Reshaping a minibinder for ribosomal protein bL21

The surface this binder covers is an exposed strand of its target, a neighbouring loop and a largely nonpolar patch alongside. The target is large ribosomal subunit protein bL21 from Nitratidesulfovibrio vulgaris, and the binder has 92 residues. Every structure and binding effect described here is a computed prediction, and none is a measurement.

Target sequence: MYAIIETGGKQFRVEEGAKIFVEKLVAEAGSEIVIDKVLMLGGGAFSVGAPYVEGAKVTAEVVEHGRGEKLIVFKKWRRNDSRKKQGHRQDFTALKIKAIQA

Starting binder: DEEIRDFANIMKKYGSADKYSEEAKKKFRKEANEFAKKYGLKIKFEENSSIRFDKNGNYTLIFEADEDDEEYFEIARQMRQLFIKAKRLLQQ

Predicted starting complex, target first:
Amino acid sequence: MYAIIETGGKQFRVEEGAKIFVEKLVAEAGSEIVIDKVLMLGGGAFSVGAPYVEGAKVTAEVVEHGRGEKLIVFKKWRRNDSRKKQGHRQDFTALKIKAIQA
Amino acid sequence: DEEIRDFANIMKKYGSADKYSEEAKKKFRKEANEFAKKYGLKIKFEENSSIRFDKNGNYTLIFEADEDDEEYFEIARQMRQLFIKAKRLLQQ
């Protein structure tokens, strides 16, 4: 089972045990947080929310906070694609996904 | 445009199907599957499929992707967009 969550205005596909890097959160490293902005659930029957799936929660452990240097994560050039966001540094929070509850 | 209106009508008719009898749930699945076939959607509505909503404005649609589709994620995303648009139509 996987979830699509929203945090920091961005969307992430997560499974239990996944580690993701999100916009910096105000939370102490080692603590647990609950993300209730769940857009979709999959890996079997699909649940889709408008805007969010009711009752769905993702529990994550705050692993660490840091400052990202690798926002130049990928450049997939298409004929019309011009990405000008290379080289930006942003604060991040590393989360380890503990549980996805439907 | 017609697709959105057709699904909005299903939502209006069955918007809390999980609160209804098993017979009403079967009717929802039948109409929803006919809708999916009409518009070539690679999704299925099975026994655990439903539409749920609350007065807080959160709506949830539960369905399954067709077994032959390798891009289940994209299908779910497209269905979510249709669901959002149909919800907006009902709230006008």
């Amino acid at each position: 089972m996987y979830a699509i969550i929203e945090t920091g205005g961005k969307q992430f596909r997560v499974e239990e045990g996944a580690k993701i890097f999100v916009e910096k959160l105000v939370a102490e490293a080692g603590s647990e947080i609950v993300i209730d902005k769940v857009l979709m659930l999959g890996g079997g029957a699909f649940s889709v929310g408008a805007p969010y799936v009711e009752g769905a929660k993702v529990t994550a452990e705050v692993v660490e906070h840091g400052r990202g240097e690798k926002l130049i994560v990928f450049k997939k050039w298409r004929r019309n694609d011009s990405r000008k966001k290379q080289g930006h540094r942003q604060d991040f929070t590393a989360l380890k996904i503990k549980a996805i509850q439907a | 445009d017609e697709e959105i209106r057709d699904f909005a009508n299903i939502m209006k008719k069955y918007g809390s199907a999980d609160k209804y009898s098993e017979e009403a749930k079967k009717k929802f699945r039948k109409e929803a599957n006919e809708f999916a076939k009409k518009y070539g959607l690679k999704i299925k509505f099975e026994e655990n499929s439903s539409i749920r909503f609350d007065k807080n404005g959160n709506y949830t649609l539960i369905f399954e992707a067709d077994e032959d589709d390798e891009e289940y994620f994209e299908i779910a995303r497209q269905m979510r967009q249709l669901f959002i648009k149909a919800k907006r139509l009902l709230q006008q």

At the outset, the binder's second strand pairs with the target through backbone hydrogen bonds to F46, V48 and A50, while its third helix lies over the adjacent side chains. Each trial makes one or more swaps in the current lead, initially the starting binder, and is compared with that lead.

1. Binder I84, in the third helix, rests against target A50. Does predicted binding survive I84V intact?

Result: No, it weakens, and the variant cannot be placed on the target with confidence. Valine is one carbon shorter and may not reach far enough to cover the small A50 side chain.

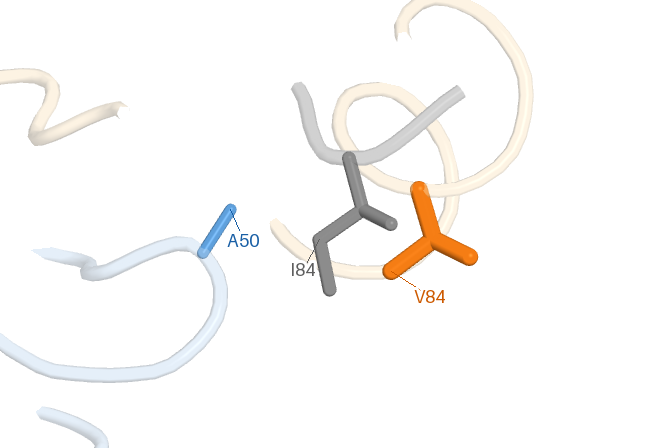
I84V beside target A50, with the old side chain gray, the new one orange and target residues blue. Each close-up shows one of several predicted models, with close polar atoms joined by dashes; the text goes by what most predictions agree on, which may be fewer bonds.

2. Binder R80, on the same helix, lies against target L39, M40 and V48 and hydrogen-bonds to the backbone of G49 and P51. Is R80H a predicted gain, a loss or neutral?

Result: A loss, with no reliable bound structure. Arginine offers a long aliphatic stem for packing and a tip that donates hydrogen bonds, and the shorter histidine probably cannot do both jobs.

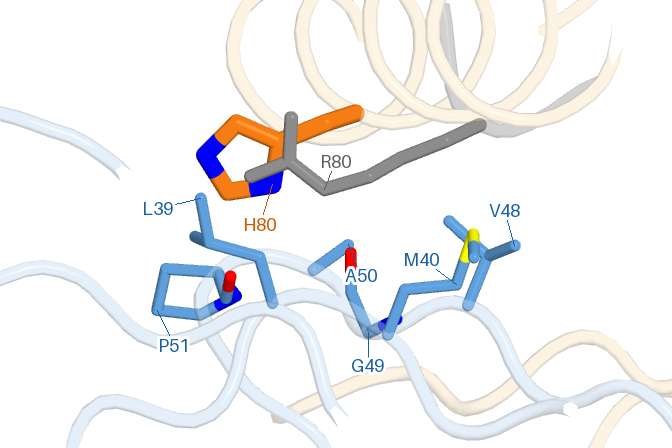
R80H with target L39, M40, V48, G49, A50 and P51.

3. Binder F63, in the second strand, pairs with the backbone of target F46 and packs against F46 and V48. Binder A65, in the following loop, also touches F46. Would you keep the F63L and A65L variant or drop it?

Result: Drop it; predicted binding suffers and the binding geometry becomes uncertain. Losing the aromatic ring or crowding the loop could be responsible, but the two cannot be separated here.

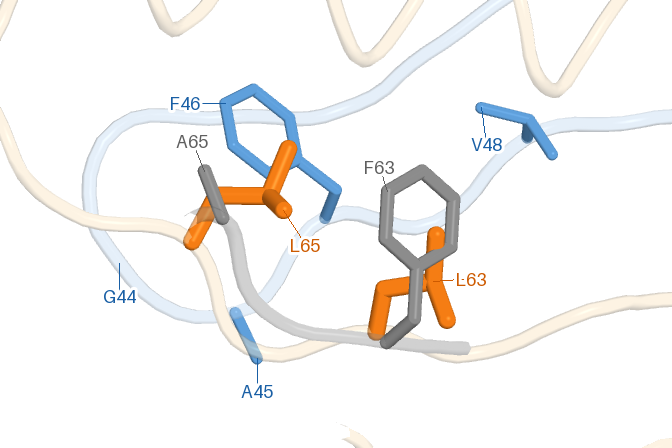
F63L and A65L, overlaid on the earlier design's pose, near target G44, A45, F46 and V48.

4. Binder L61, in the second strand, meets target V48 through both backbone hydrogen bonding and side-chain packing. Does predicted binding survive L61W intact?

Result: No, it weakens, and no dependable complex emerges. Tryptophan is hydrophobic too, but its broad ring may not fit where the strands pair.

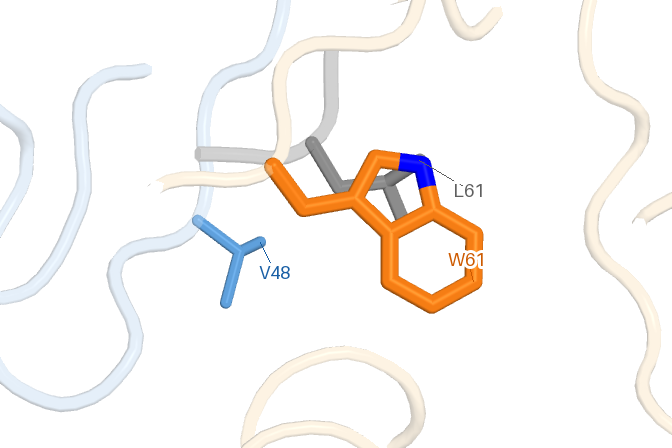
L61W next to target V48.

5. Binder R77, in the third helix, only grazes target M40. Should R77I be labelled a predicted gain, a loss or neutral?

Result: Neutral. Isoleucine settles against M40, a reasonable nonpolar match, yet the closer contact brings no clear benefit. The current lead retains R77.

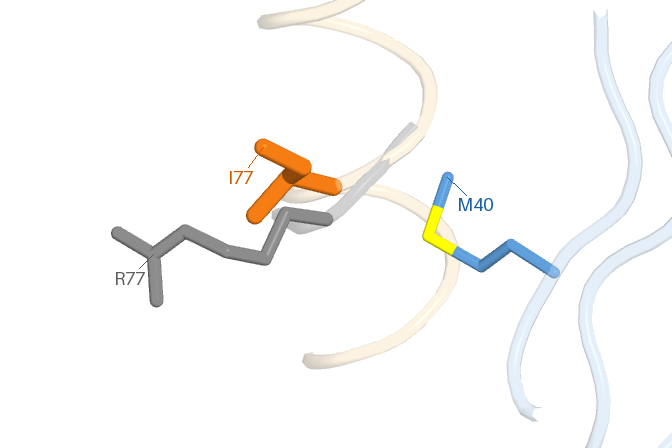
R77I next to target M40.

6. Binder F83, in the third helix, contacts target A50. Would you keep the F83L variant or drop it?

Result: Keep it; predicted binding improves greatly. Leucine touches target V48 and G49 as well as A50. A smaller, branched side chain probably nestles against this low stretch of strand better than a rigid ring does. F83L enters the current lead.

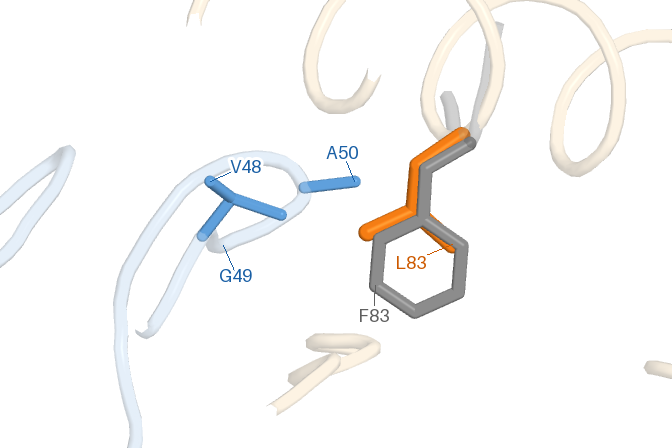
F83L with target V48, G49 and A50.

7. Binder L61 still pairs with target V48 and packs against it. Does predicted binding survive L61R intact?

Result: No, it weakens sharply, leaving the binder's position in doubt. Arginine brings a charge to a nonpolar contact. Taken with L61W, this suggests that the site needs a side chain that is both hydrophobic and moderate in size.

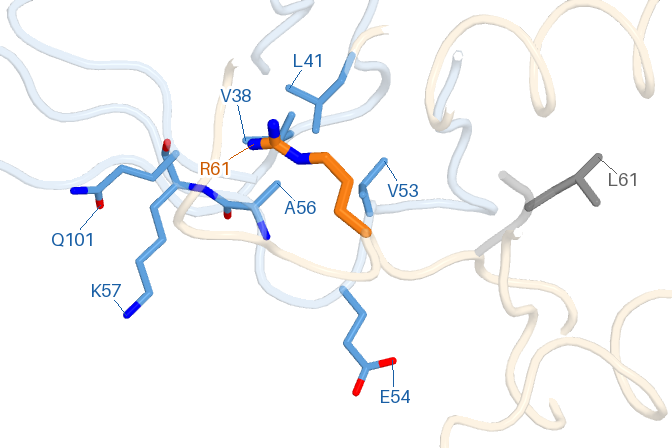
L61R, overlaid on the earlier design's pose, with target residues including V38, L41, V53 and E54.

8. Binder A65 in the loop and A76 in the third helix both touch target F46. Is A65R with A76V a predicted gain, a loss or neutral?

Result: A large loss. Both new residues still contact F46, and V76 also reaches target M40, but binder F73 loses its packing against target I4 and M40. The bulkier valine may wedge the helix away from that patch, although A65R could share the blame.

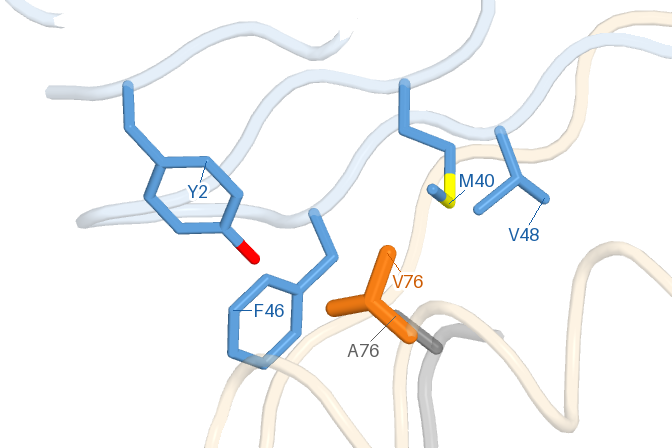
A76V among target Y2, M40, F46 and V48.

9. Binder Y72, in the third helix, leans on target F46. Would you keep the Y72A variant or drop it?

Result: Keep it; predicted binding improves. Alanine still touches F46, so the contact does not require a ring. Removing bulk may let the helix sit more comfortably around that residue. The current lead now carries Y72A and F83L.

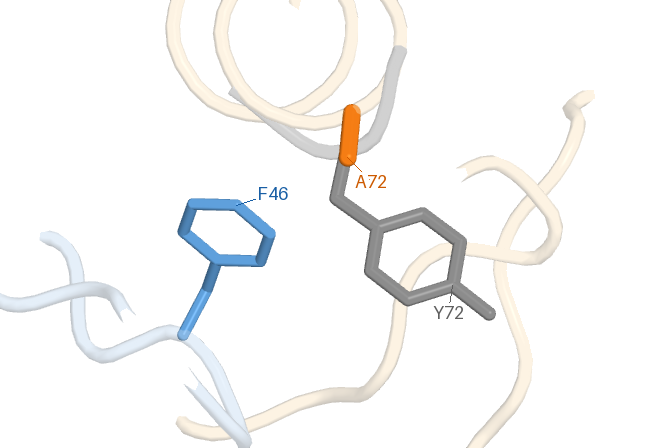
Y72A next to target F46.

10. The binder's own I4, in its first helix, has no lasting contact with the target. Does predicted binding survive I4V intact?

Result: Yes, it is about the same. Valine likewise stays clear of the target. Elsewhere, binder N58 picks up a contact with target P51, without evident benefit. The swap is not carried forward.

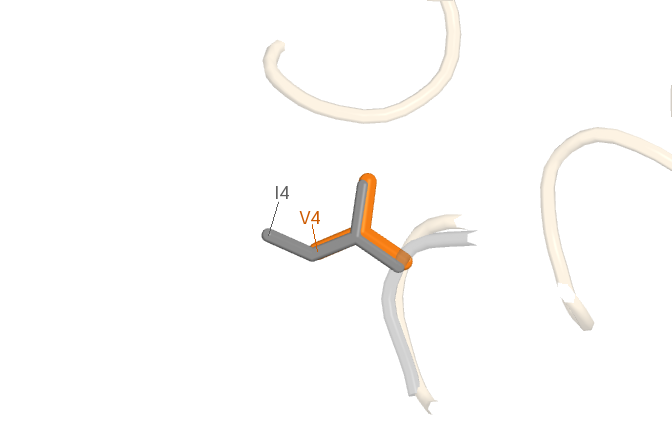
I4V in the binder, with no target residue near enough to be drawn.

11. Binder T60, in the second strand, packs against target V53 and hydrogen-bonds to the backbone of E54. Binder R80 spans target L39, M40 and V48 and bonds to the backbone of G49 and P51. Is T60D with R80Y a predicted gain, a loss or neutral?

Result: A large loss, without a trustworthy bound arrangement. Aspartate puts a negative charge near target E54, and tyrosine, like histidine earlier, is unlikely to reproduce arginine's hydrogen bonds. Either change could be at fault.

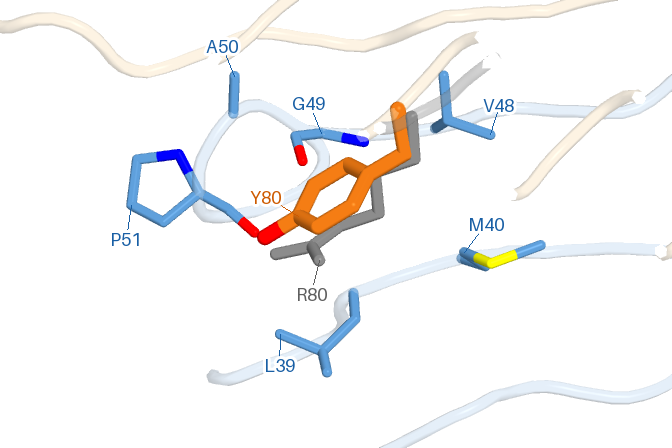
R80Y, overlaid on the earlier design's pose, with target L39, M40, V48, G49, A50 and P51.

12. Binder A65 and A72 each touch target F46. Would you keep the A65E and A72R variant or drop it?

Result: Drop it; predicted binding suffers badly. R72 packs against F46 and hydrogen-bonds to the backbone of target G44, while E65 merely brushes G44 and F46. Long, charged side chains seem ill suited to the surroundings of this ring, even with a new hydrogen bond, though neither swap is tested alone.

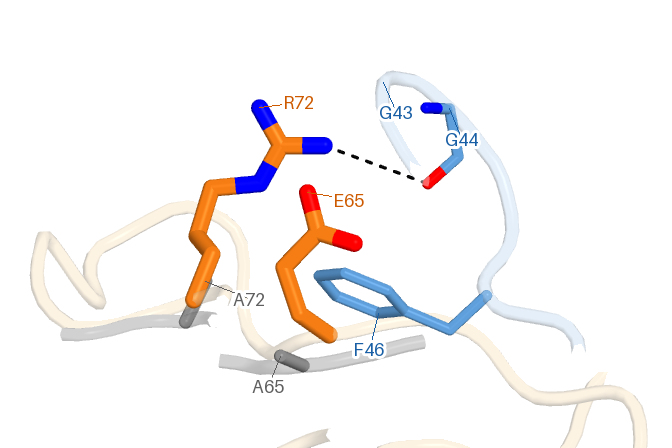
A72R and A65E near target G43, G44 and F46.

13. Binder A65 touches target F46, while binder D69, in the third helix, makes no persistent target contact. Does predicted binding survive A65V with D69E intact?

Result: Yes, and it improves. V65 maintains the F46 contact. E69 packs against target Y2 and hydrogen-bonds both to Y2 and to the backbone of G43, while binder L83 gives up its contact with G49. Glutamate's extra carbon plausibly supplies the reach, and valine may fit snugly beside F46, but the credit belongs to the pair. Both swaps join the current lead.

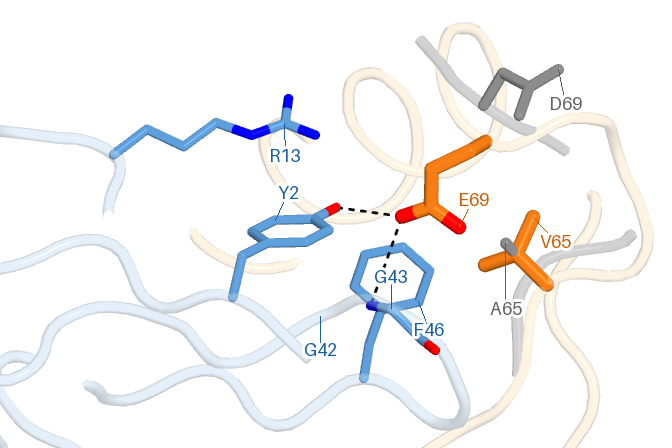
D69E and A65V with target Y2, R13, G42, G43 and F46.

14. Binder I84 continues to rest against target A50. Should I84L be labelled a predicted gain, a loss or neutral?

Result: Neutral. Leucine preserves the A50 contact. Since the smaller valine fares worse in an earlier lead, side-chain size may matter more here than the position of the branch. I84 stays.

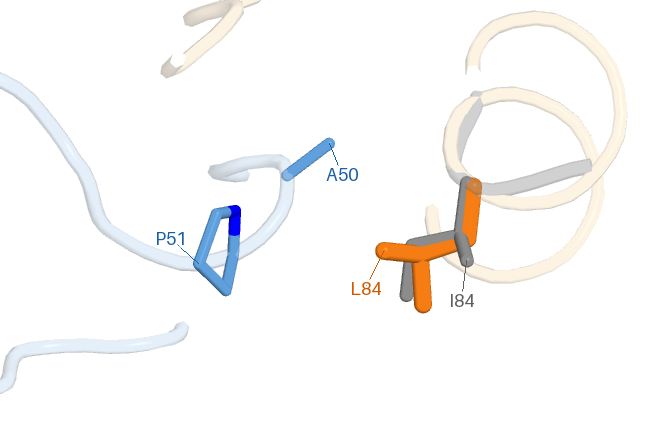
I84L beside target A50 and P51.

15. Binder I4 sits apart from the interface, whereas binder F73, in the third helix, covers target Y2, I4 and M40. Would you keep the I4V and F73M variant or drop it?

Result: Either way; predicted binding hardly shifts. V4 remains out of contact. M73 holds on to target Y2 and trades I4 and M40 for R13, and binder R80 also loses M40. The new packing may offset the old. The current lead is unchanged.

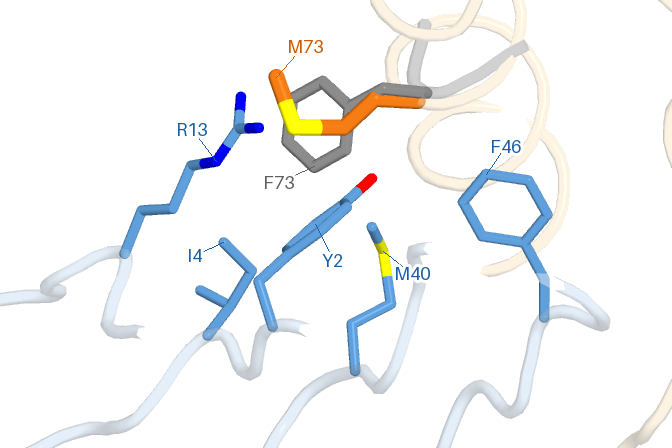
F73M with target Y2, I4, R13, M40 and F46.

16. Binder F73 lies on target Y2, I4 and M40. Does predicted binding survive F73M alone intact?

Result: Yes, it is essentially level. Methionine again contacts target Y2 and R13, this time without R80 losing M40. A flexible nonpolar chain can apparently stand in for the ring, but with no clear advantage, so F73 stays.

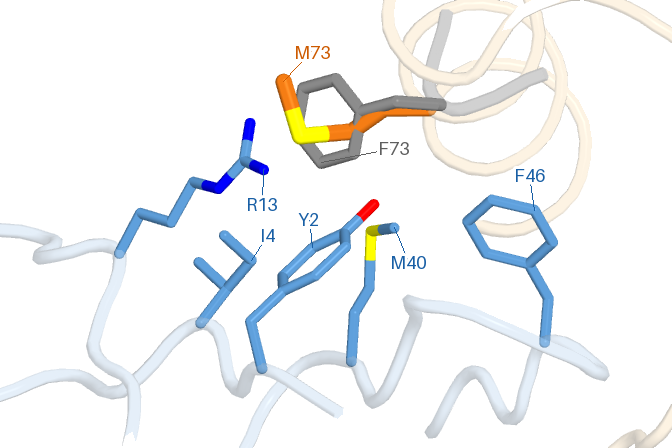
F73M as a single swap, near target Y2, I4, R13, M40 and F46.

17. Binder F73 covers target Y2, I4 and M40, and binder I84 touches target A50. Is F73M with I84L a predicted gain, a loss or neutral?

Result: Neutral, as each swap is separately. M73 contacts target Y2, R13 and M40, L84 touches A50, and binder R80 loses its packing against M40. These conservative changes seem to redistribute contacts without improving the fit, and neither is adopted.

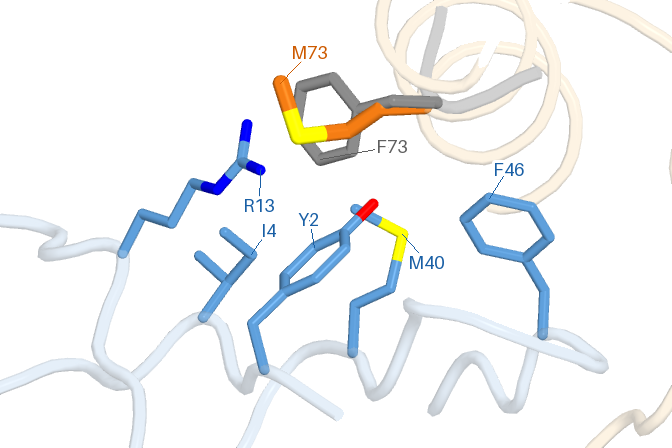
F73M in the variant that also carries I84L, with target Y2, I4, R13, M40 and F46.

The best design overall is the lead from trial 13, carrying A65V, D69E, Y72A and F83L. Its interface is modelled with confidence, and its predicted binding is far better than that of the starting binder.

Final binder: DEEIRDFANIMKKYGSADKYSEEAKKKFRKEANEFAKKYGLKIKFEENSSIRFDKNGNYTLIFEVDEDEEEAFEIARQMRQLLIKAKRLLQQ

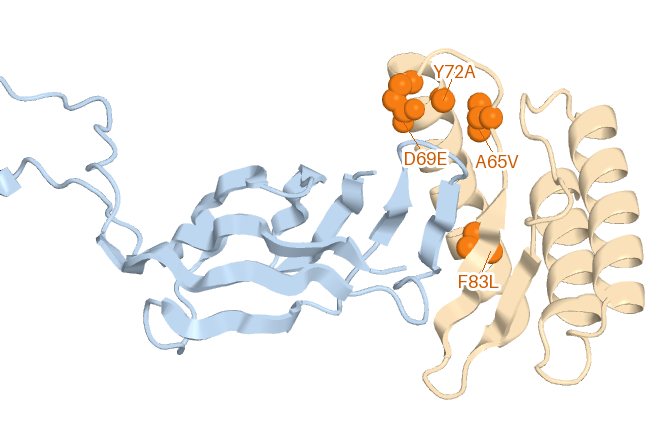
The whole final complex, with the target pale blue, the binder pale orange and side chains that differ from the start as orange spheres.

What does this target want from a binder? The predictions favor a strand that pairs with target A50, V48 and F46 through binder positions 59, 61 and 63. Leucine suits position 61, where tryptophan and arginine both do worse. F63 and T60 are worth retaining, though each is replaced only alongside another swap.

On the helix, the predictions favor arginine at 80, combining nonpolar packing with hydrogen bonds to the target backbone. Around target A50 they favor medium aliphatic side chains: leucine over phenylalanine at 83, and isoleucine or leucine over valine at 84. Position 73 accepts phenylalanine or methionine against target Y2.

Around target F46, they favor compact nonpolar residues, with alanine at 72 and 76, and valine at 65 together with a glutamate at 69 that reaches target Y2 and G43. They argue against bulk or long, charged side chains around F46, although much of that evidence comes from paired swaps, and against trading away R80 or putting a charge at 61.